Designing a minibinder against a PPC domain protein

A phenylalanine on one of the target's helices marks this site, with charged residues beside it and strands nearby. The target is a PPC domain-containing protein from Bdellovibrionota, and the binder is an 86-residue helical minibinder. Nothing here is measured in a lab: every structure and every effect on binding is a computed prediction.

Target sequence: MMQVQKGEKGWSVRLDIDEPLFGSLEKIAFENNWKSGFIWGLGALKNCELGFYHLHQKTYDRKMFKDEAELLALTGNLAMLEGKPFFHLHAVLGGSDFKCFGGHLFMADVAVTCELFFSEQNIPASRVDNPIIGLKHLDFCGIK

Starting binder: VGREELEKIKRDVKEIRKNPEKFANNEELKKKAKKDLEILFELLEAGKIDLVDYFELERALYYGSGSDSEKYAKIYQKRLEKIKSR

Computed backbone of the complex, before any changes:
Amino acid sequence: MMQVQKGEKGWSVRLDIDEPLFGSLEKIAFENNWKSGFIWGLGALKNCELGFYHLHQKTYDRKMFKDEAELLALTGNLAMLEGKPFFHLHAVLGGSDFKCFGGHLFMADVAVTCELFFSEQNIPASRVDNPIIGLKHLDFCGIK
Amino acid sequence: VGREELEKIKRDVKEIRKNPEKFANNEELKKKAKKDLEILFELLEAGKIDLVDYFELERALYYGSGSDSEKYAKIYQKRLEKIKSR
Repeated sequence: MMQVQKGEKGWSVRLDIDEPLFGSLEKIAFENNWKSGFIWGLGALKNCELGFYHLHQKTYDRKMFKDEAELLALTGNLAMLEGKPFFHLHAVLGGSDFKCFGGHLFMADVAVTCELFFSEQNIPASRVDNPIIGLKHLDFCGIK
Repeated sequence: VGREELEKIKRDVKEIRKNPEKFANNEELKKKAKKDLEILFELLEAGKIDLVDYFELERALYYGSGSDSEKYAKIYQKRLEKIKSR
């Protein structure tokens, strides 16, 4: 069972074995009214779907890595996408051969433990279309 | 009863995750994902799934529905807030 604790300088999160990363973060954000901020952490993940964005094609290459891997670094942010909290996450993973790999993170389950810190931002942040790059980029121009 | 609906939704989510572009480019499959999303929320409202499972499945169904979707996101946010107040 996950644990979430608000501290003086942000939120500490422990996700436990087999918990889905994104669904768990989305629940926590919903329950604690998180709307924007930064997240980082470490642990071990499995069933990771990673992406590499090809700007010219405006598409992702996606690859599933089922095996357990060390989560050496997870970094990302939370912003509002069409009224929903949206976590934009990248990961650096280490395999059992001690080689590193990573990319944009679409999906993951906790393999052992996942230890995260979330720092709330006091300004609004949203994701809006940028047709030049074909992605929804981070935007800080709030309404009024 | 709700278990059969949930298992069907899980199968559809599995197919969406395999090939999200196929669903996004097919009107019948988009309609299927939209219907599944409505049923999934009804299961959450009935207490037959928890929030973690809801959000995990909802994410795939949302994008499989063709993400037309600011309207759908707003509808589900309002209903979801009612869950918090219960």

The starting binder meets the target mainly through its third and fourth helices. Each design is built from, and compared with, the best so far, called the baseline. Target residues are marked as such; all others are the binder's.

Glu56 contacts target Pro20 and hydrogen-bonds to the target's Gly23 backbone, Ala73 meets target Glu82 and Lys84, and Leu80 and Lys84 rest against target Phe30. Is predicted binding gained or reduced with E56N, A73V, L80A and K84Y? Reduced. Asn56 keeps its hydrogen bond and Arg17 finds new partners, but Tyr84 loses lysine's bond to the target's Phe30 backbone. That loss and the smaller Ala80 may weaken the hold there.

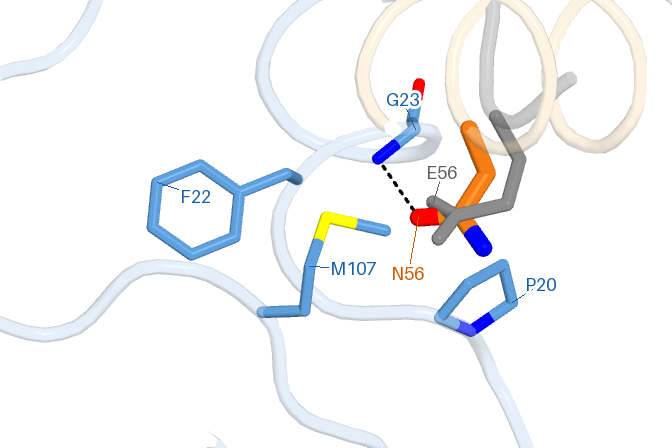
E56N near target Pro20 and Gly23, with the old side chain gray, the new one orange and target residues blue. Each close-up shows one of several predicted models, with close polar atoms joined by dashes; the text goes by what most predictions agree on, which may be fewer bonds.

Neither Glu21 nor Tyr63 has a lasting target contact. Would you keep the E21N and Y63W variant or drop it? Either way; predicted binding hardly shifts, and the baseline stands. Asn21 finds no partner, and Trp63 only grazes target Arg62.

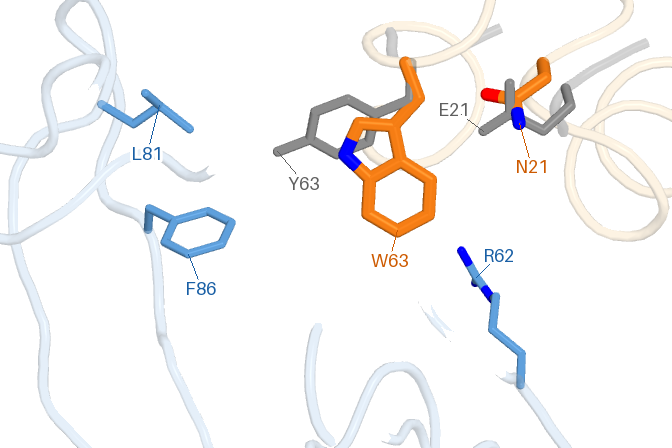
Y63W and E21N with target Arg62, Leu81 and Phe86.

Ile83 also lacks a partner, while Glu56 lies by target Pro20 and Gly23. Are E21N, E56N, Y63W and I83L together expected to increase affinity? Yes, an increase is expected, and this becomes the baseline. Asn21 hydrogen-bonds to target Asp61 and the Arg62 backbone, and Trp63 lies against target Phe86 and Phe106. Arg17 bonds to the target's Asn47 backbone and forms a salt bridge with target Glu49. Leu83 makes no contact, so removing the charge at 56 may be what lets the binder settle against the strands.

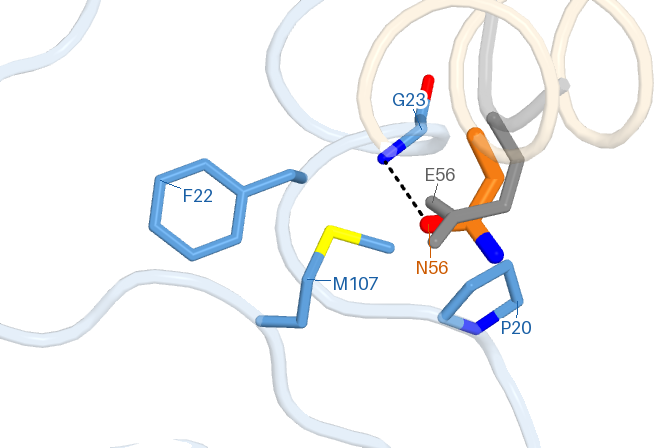
E56N with target Pro20, Phe22, Gly23 and Met107.

Asn21 holds target Asp61 and Arg62, and Leu51 covers target Lys27 and Phe30. Is modelled binding gained or reduced with N21K and L51E? Greatly reduced. Lys21 loses the hydrogen bonds, and Arg17 loses its new partners. Glu51 leaves target Phe30 and sits near target Glu31, probably trading hydrophobic contact for repulsion.

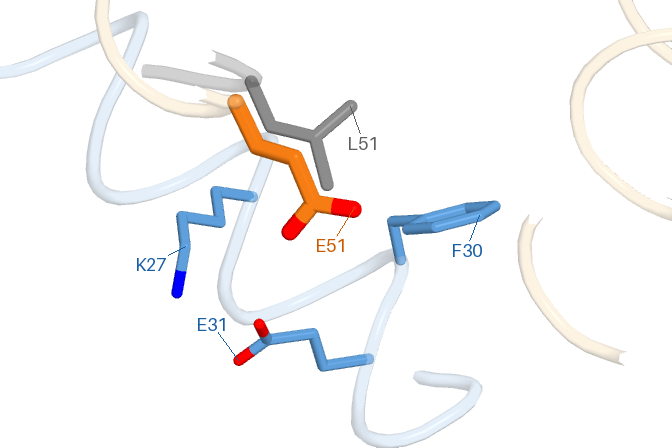
L51E with target Lys27, Phe30 and Glu31.

Tyr72 and Tyr76, on the fourth helix, have no regular target partners. Would you keep Y72F and Y76Q? Either way; predicted binding is about the same, so the baseline stays. Neither replacement engages the target.

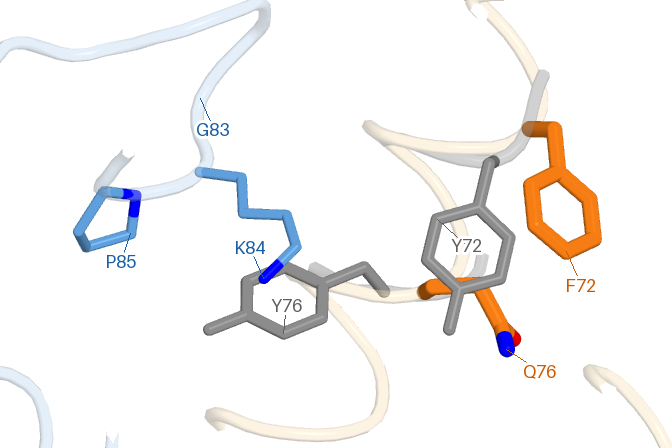
Y76Q and Y72F near target Gly83, Lys84 and Pro85.

Asn26 and Ser67 are loop residues without steady contacts, and Glu70 just brushes target Glu82. Are N26S, S67G and E70D expected to raise affinity? Yes, and all three enter the baseline. Asp70 sits against target Glu82 despite their like charges, while the loop residues still make no contact. The contacts don't explain this gain.

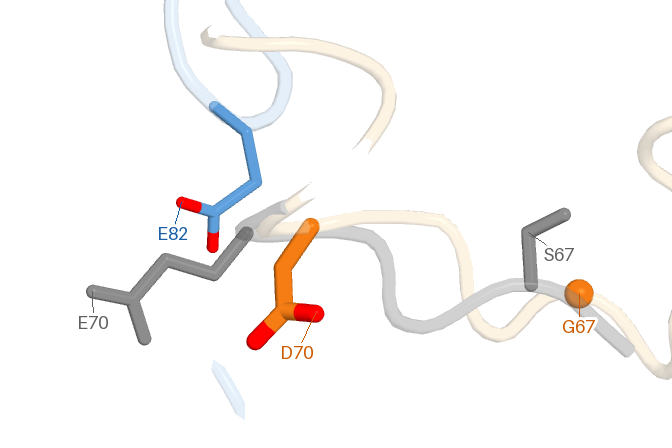
E70D and S67G near target Glu82.

Arg17 engages target Asn47, Glu49, Met64 and Met107, and Lys74 forms a salt bridge with target Glu82. Is predicted binding gained or reduced with R17H and K74Y? Sharply reduced. His17 still hydrogen-bonds to target Glu49, but both salt bridges vanish, along with Asn21's contacts. These acidic target residues seem to suit long, positive partners.

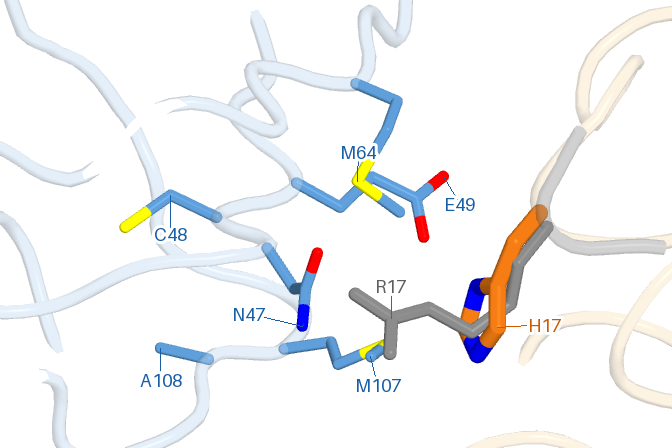
R17H with target Asn47, Glu49, Met64 and Met107.

Val52 nestles against target Pro20, Ser24 and Lys27, Ala60 meets target Met107, and Leu80 meets target Phe30. Would you keep V52A, A60S and L80P? Drop them; modelled binding suffers badly. The binder shifts, Ala52 reaches only target Lys27, and Ser60 and Pro80 lose contact. Alanine probably underfills its space, and proline may distort the fourth helix.

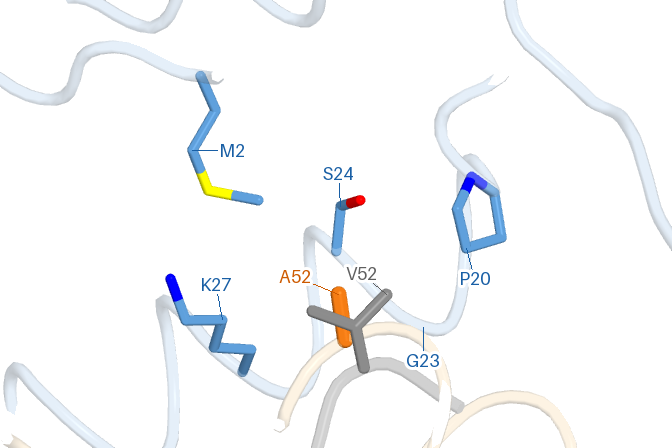
V52A with target Pro20, Gly23, Ser24 and Lys27.

Phe55 lies along target Gly23, Glu26, Lys27 and Phe30, while Trp63 contacts target Phe86 and Phe106 and bonds through its backbone to target Arg62. Are F55Y and W63N expected to increase affinity? Yes, and they form the new baseline. Tyr55 keeps the same neighbors, and Asn63 gives up target Phe86 but hydrogen-bonds to the target's Phe106 backbone. Either mutation could be responsible.

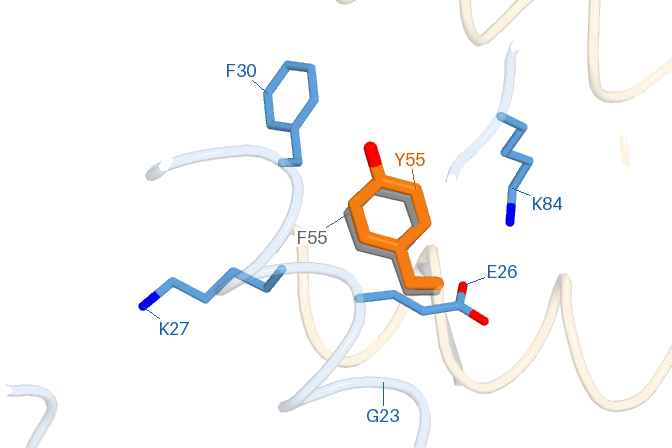
F55Y with target Gly23, Glu26, Lys27 and Phe30.

Arg59 contacts target Phe22, Phe86 and Met107, pairs with target Glu26 and bonds to the target's Phe87 backbone. Ala60 skims target Met107, Asn63 holds target Arg62 and Phe106, and Leu80 meets target Phe30. Is predicted binding gained or reduced with R59L, A60K, N63E and L80H? Greatly reduced, with no reliable placement of the binder. Leucine cannot supply arginine's polar bonds, one plausible cause among four mutations.

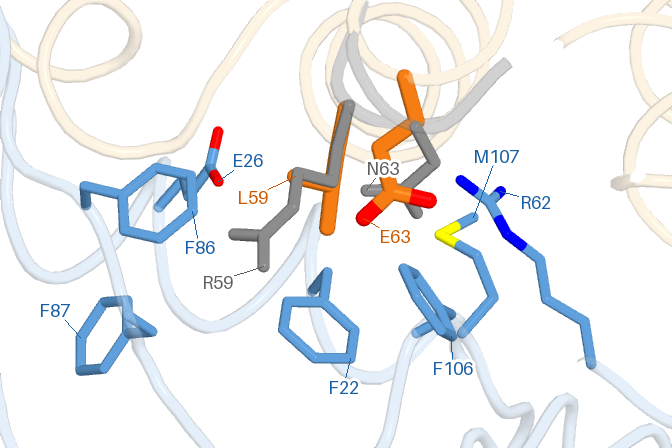
R59L and N63E, overlaid on the baseline's pose, with target Glu26, Arg62, Phe86 and Phe106.

Ala24, in a loop, lightly touches target Arg62, and Glu81 leans on target Phe30. Would you keep A24P and E81P? Drop them; predicted binding falls steeply. Pro24 rests against target Arg62, but Pro81 loses its contact. Proline lacks the backbone hydrogen that helices rely on, so the fourth helix may be disturbed.

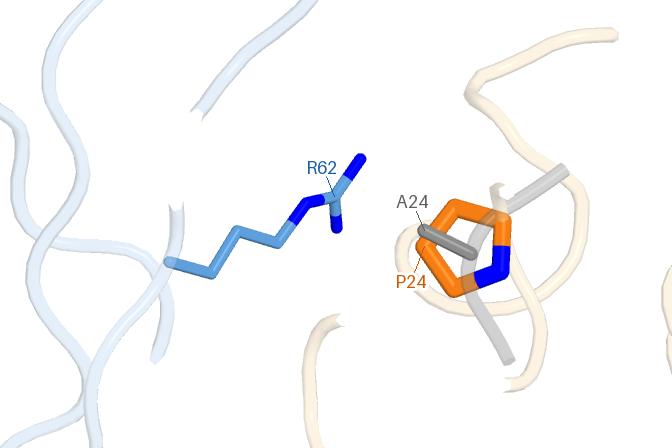
A24P beside target Arg62.

Asn63 bonds to target Arg62 and Phe106, and Asp70 meets target Leu81 and Glu82. Are N63M and D70I expected to increase affinity? No; little change is expected, and the baseline stands. Met63 trades its bond to target Phe106 for contact with target Phe86, Ile70 removes a like-charge pairing, and Arg59 loses its salt bridge. Gains and losses may cancel.

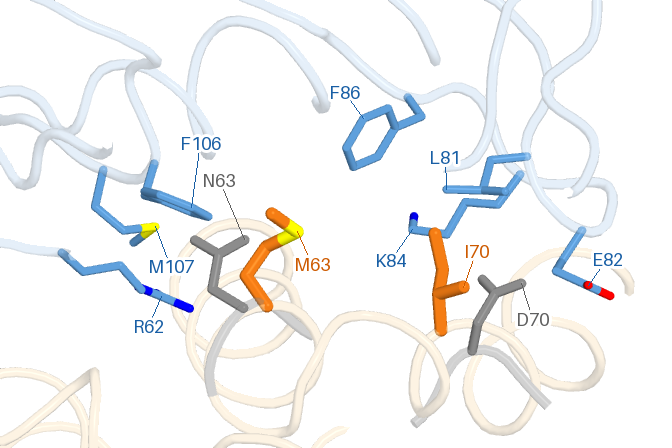
D70I and N63M with target Leu81, Glu82, Phe86 and Phe106.

Arg59 pairs with target Glu26 amid hydrophobic neighbors, and Gln77 touches target Lys84. Is modelled binding gained or reduced with R59Y and Q77N? Much reduced. Tyr59 hydrogen-bonds to target Glu26 and the Phe87 backbone, but loses the salt bridge and target Met107. Asn77 meets target Gly83 instead. Arginine's shape and charge together may be hard to replace.

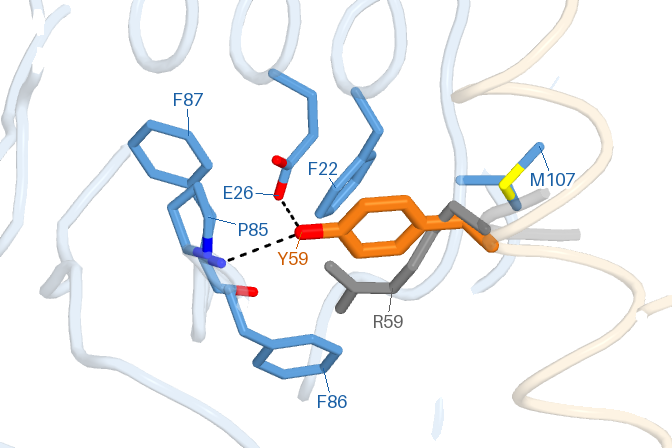
R59Y with target Phe22, Glu26, Phe86 and Phe87.

Asn56 sits by target Pro20 and Gly23, and Tyr62 lies against target Leu81 and Phe86. Would you keep N56E and Y62F? Drop them; predicted binding suffers heavily. Glu56 keeps the local contacts, but Phe62 loses both partners and Arg17 parts from target Asn47, Glu49 and Met64. This fits the idea that a charge at 56 hinders close seating, though Y62F may share the blame.

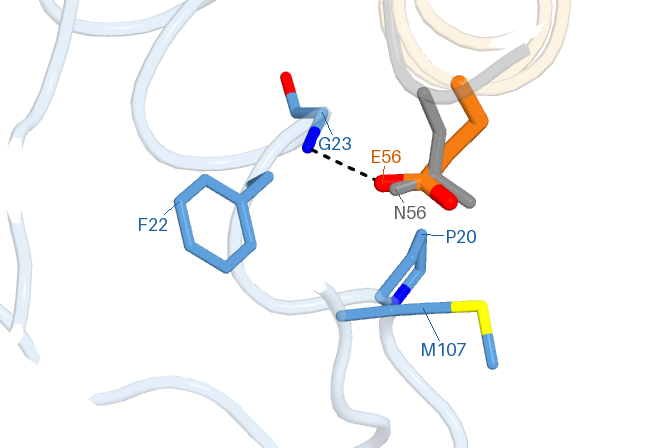
N56E with target Pro20, Phe22, Gly23 and Met107.

Val52 fits against target Pro20, Gly23, Ser24 and Lys27. Glu58 pairs with target Lys84, Arg59 with target Glu26, and Leu80 meets target Phe30. Are V52A, E58A, R59K and L80H expected to increase affinity? No; a large decrease is expected, and the binder finds no dependable position. Lysine preserves the charge at 59, but the simultaneous changes leave the cause open.

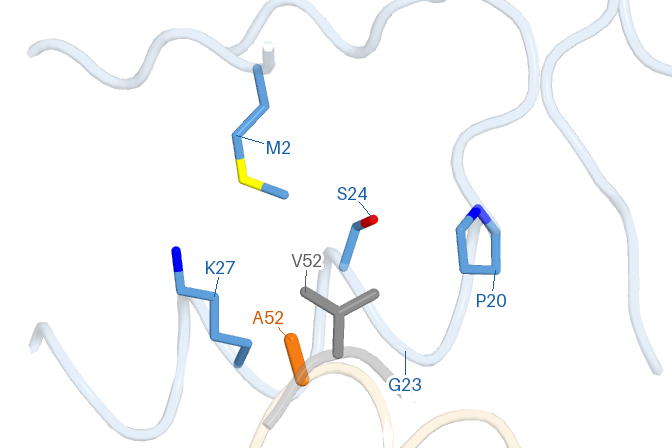
V52A, overlaid on the baseline's pose, with target Pro20, Gly23, Ser24 and Lys27.

Asn56 bonds to target Gly23, Glu58 to target Lys84, and Asn63 to target Arg62 and Phe106, while Asp70 meets target Leu81 and Glu82. Is predicted binding gained or reduced with N56E, E58R, N63Y and D70E? Strongly reduced. Arg58 faces the like charge of target Lys84, Tyr63 loses the hydrogen bonds, and Glu70 loses contact. Glu56 again coincides with Arg17 losing partners, so several effects probably add up.

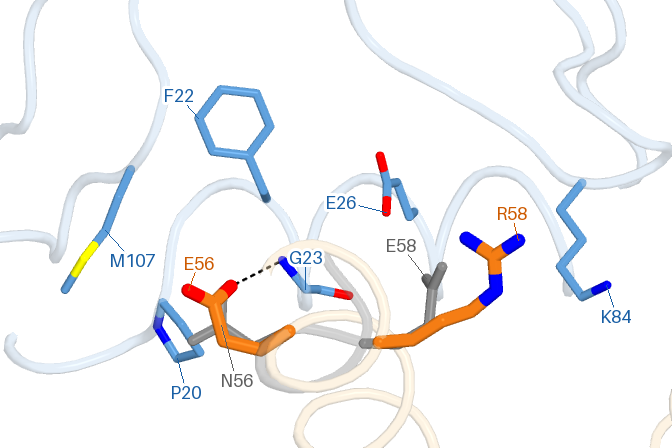
N56E and E58R with target Pro20, Gly23, Glu26 and Lys84.

Pro20, in a binder loop, contacts target Glu49 and Arg62, and Glu58 lies between target Glu26 and Lys84. Would you keep P20D and E58R? Drop them; modelled binding is far weaker. Arg58 pairs with target Glu26 in place of the bridge to target Lys84. Asp20 scarcely reaches target Arg62, and Asn21 loses its hydrogen bonds, suggesting that proline helps shape this loop.

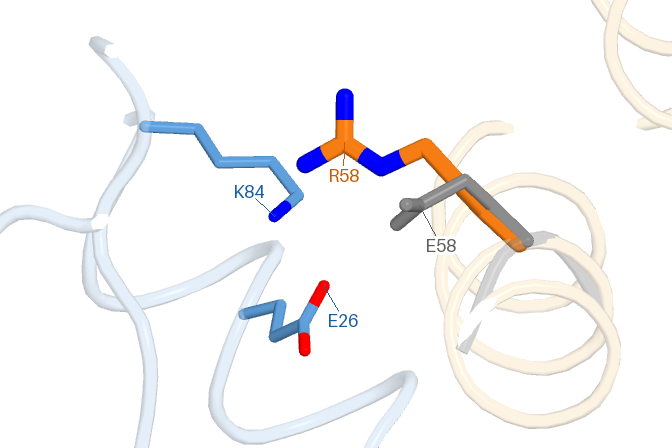
E58R with target Glu26 and Lys84.

The best design is the baseline completed by F55Y and W63N. It is predicted to bind far better than the start, with a confidently modelled interface, and carries E21N, N26S, F55Y, E56N, Y63N, S67G, E70D and I83L.

Final binder: VGREELEKIKRDVKEIRKNPNKFANSEELKKKAKKDLEILFELLEAGKIDLVDYYNLERALYNGSGGDSDKYAKIYQKRLEKLKSR

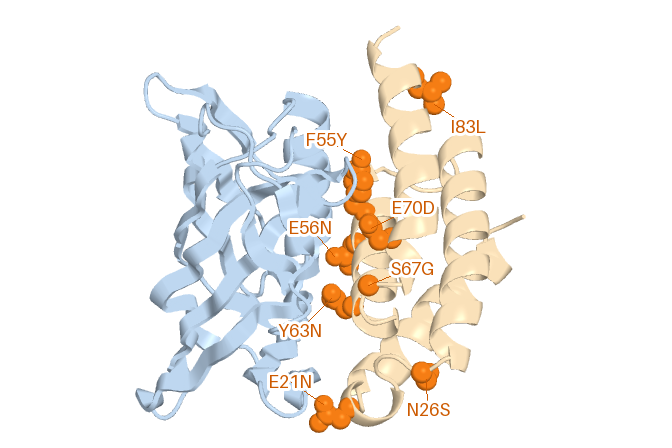
The final complex, with the target pale blue, the binder pale orange and side chains that differ from the start as orange spheres.

Because mutations come in groups, preferences at single positions are inferences. The predictions favor hydrophobic cover for the target helix bearing Phe30, from Leu51, Val52, an aromatic ring at 55 and Leu80, with neutral Asn56 beside target Gly23. They favor Arg59 against target Glu26, Tyr62 against target Leu81 and Phe86, and Lys84 bonding to the target's Phe30 backbone. Along the strands they favor Arg17 for target Glu49 and the Pro20 and Asn21 loop for target Asp61 and Arg62, while Glu58 and Lys74 supply opposite charges for target Lys84 and Glu82. Positions 63, 70, 72 and 76 tolerate some variety. The predictions argue against acids at 51 or 56, charge reversal at 58, shrinking Val52 or Leu80, replacing either arginine, and prolines in the fourth helix.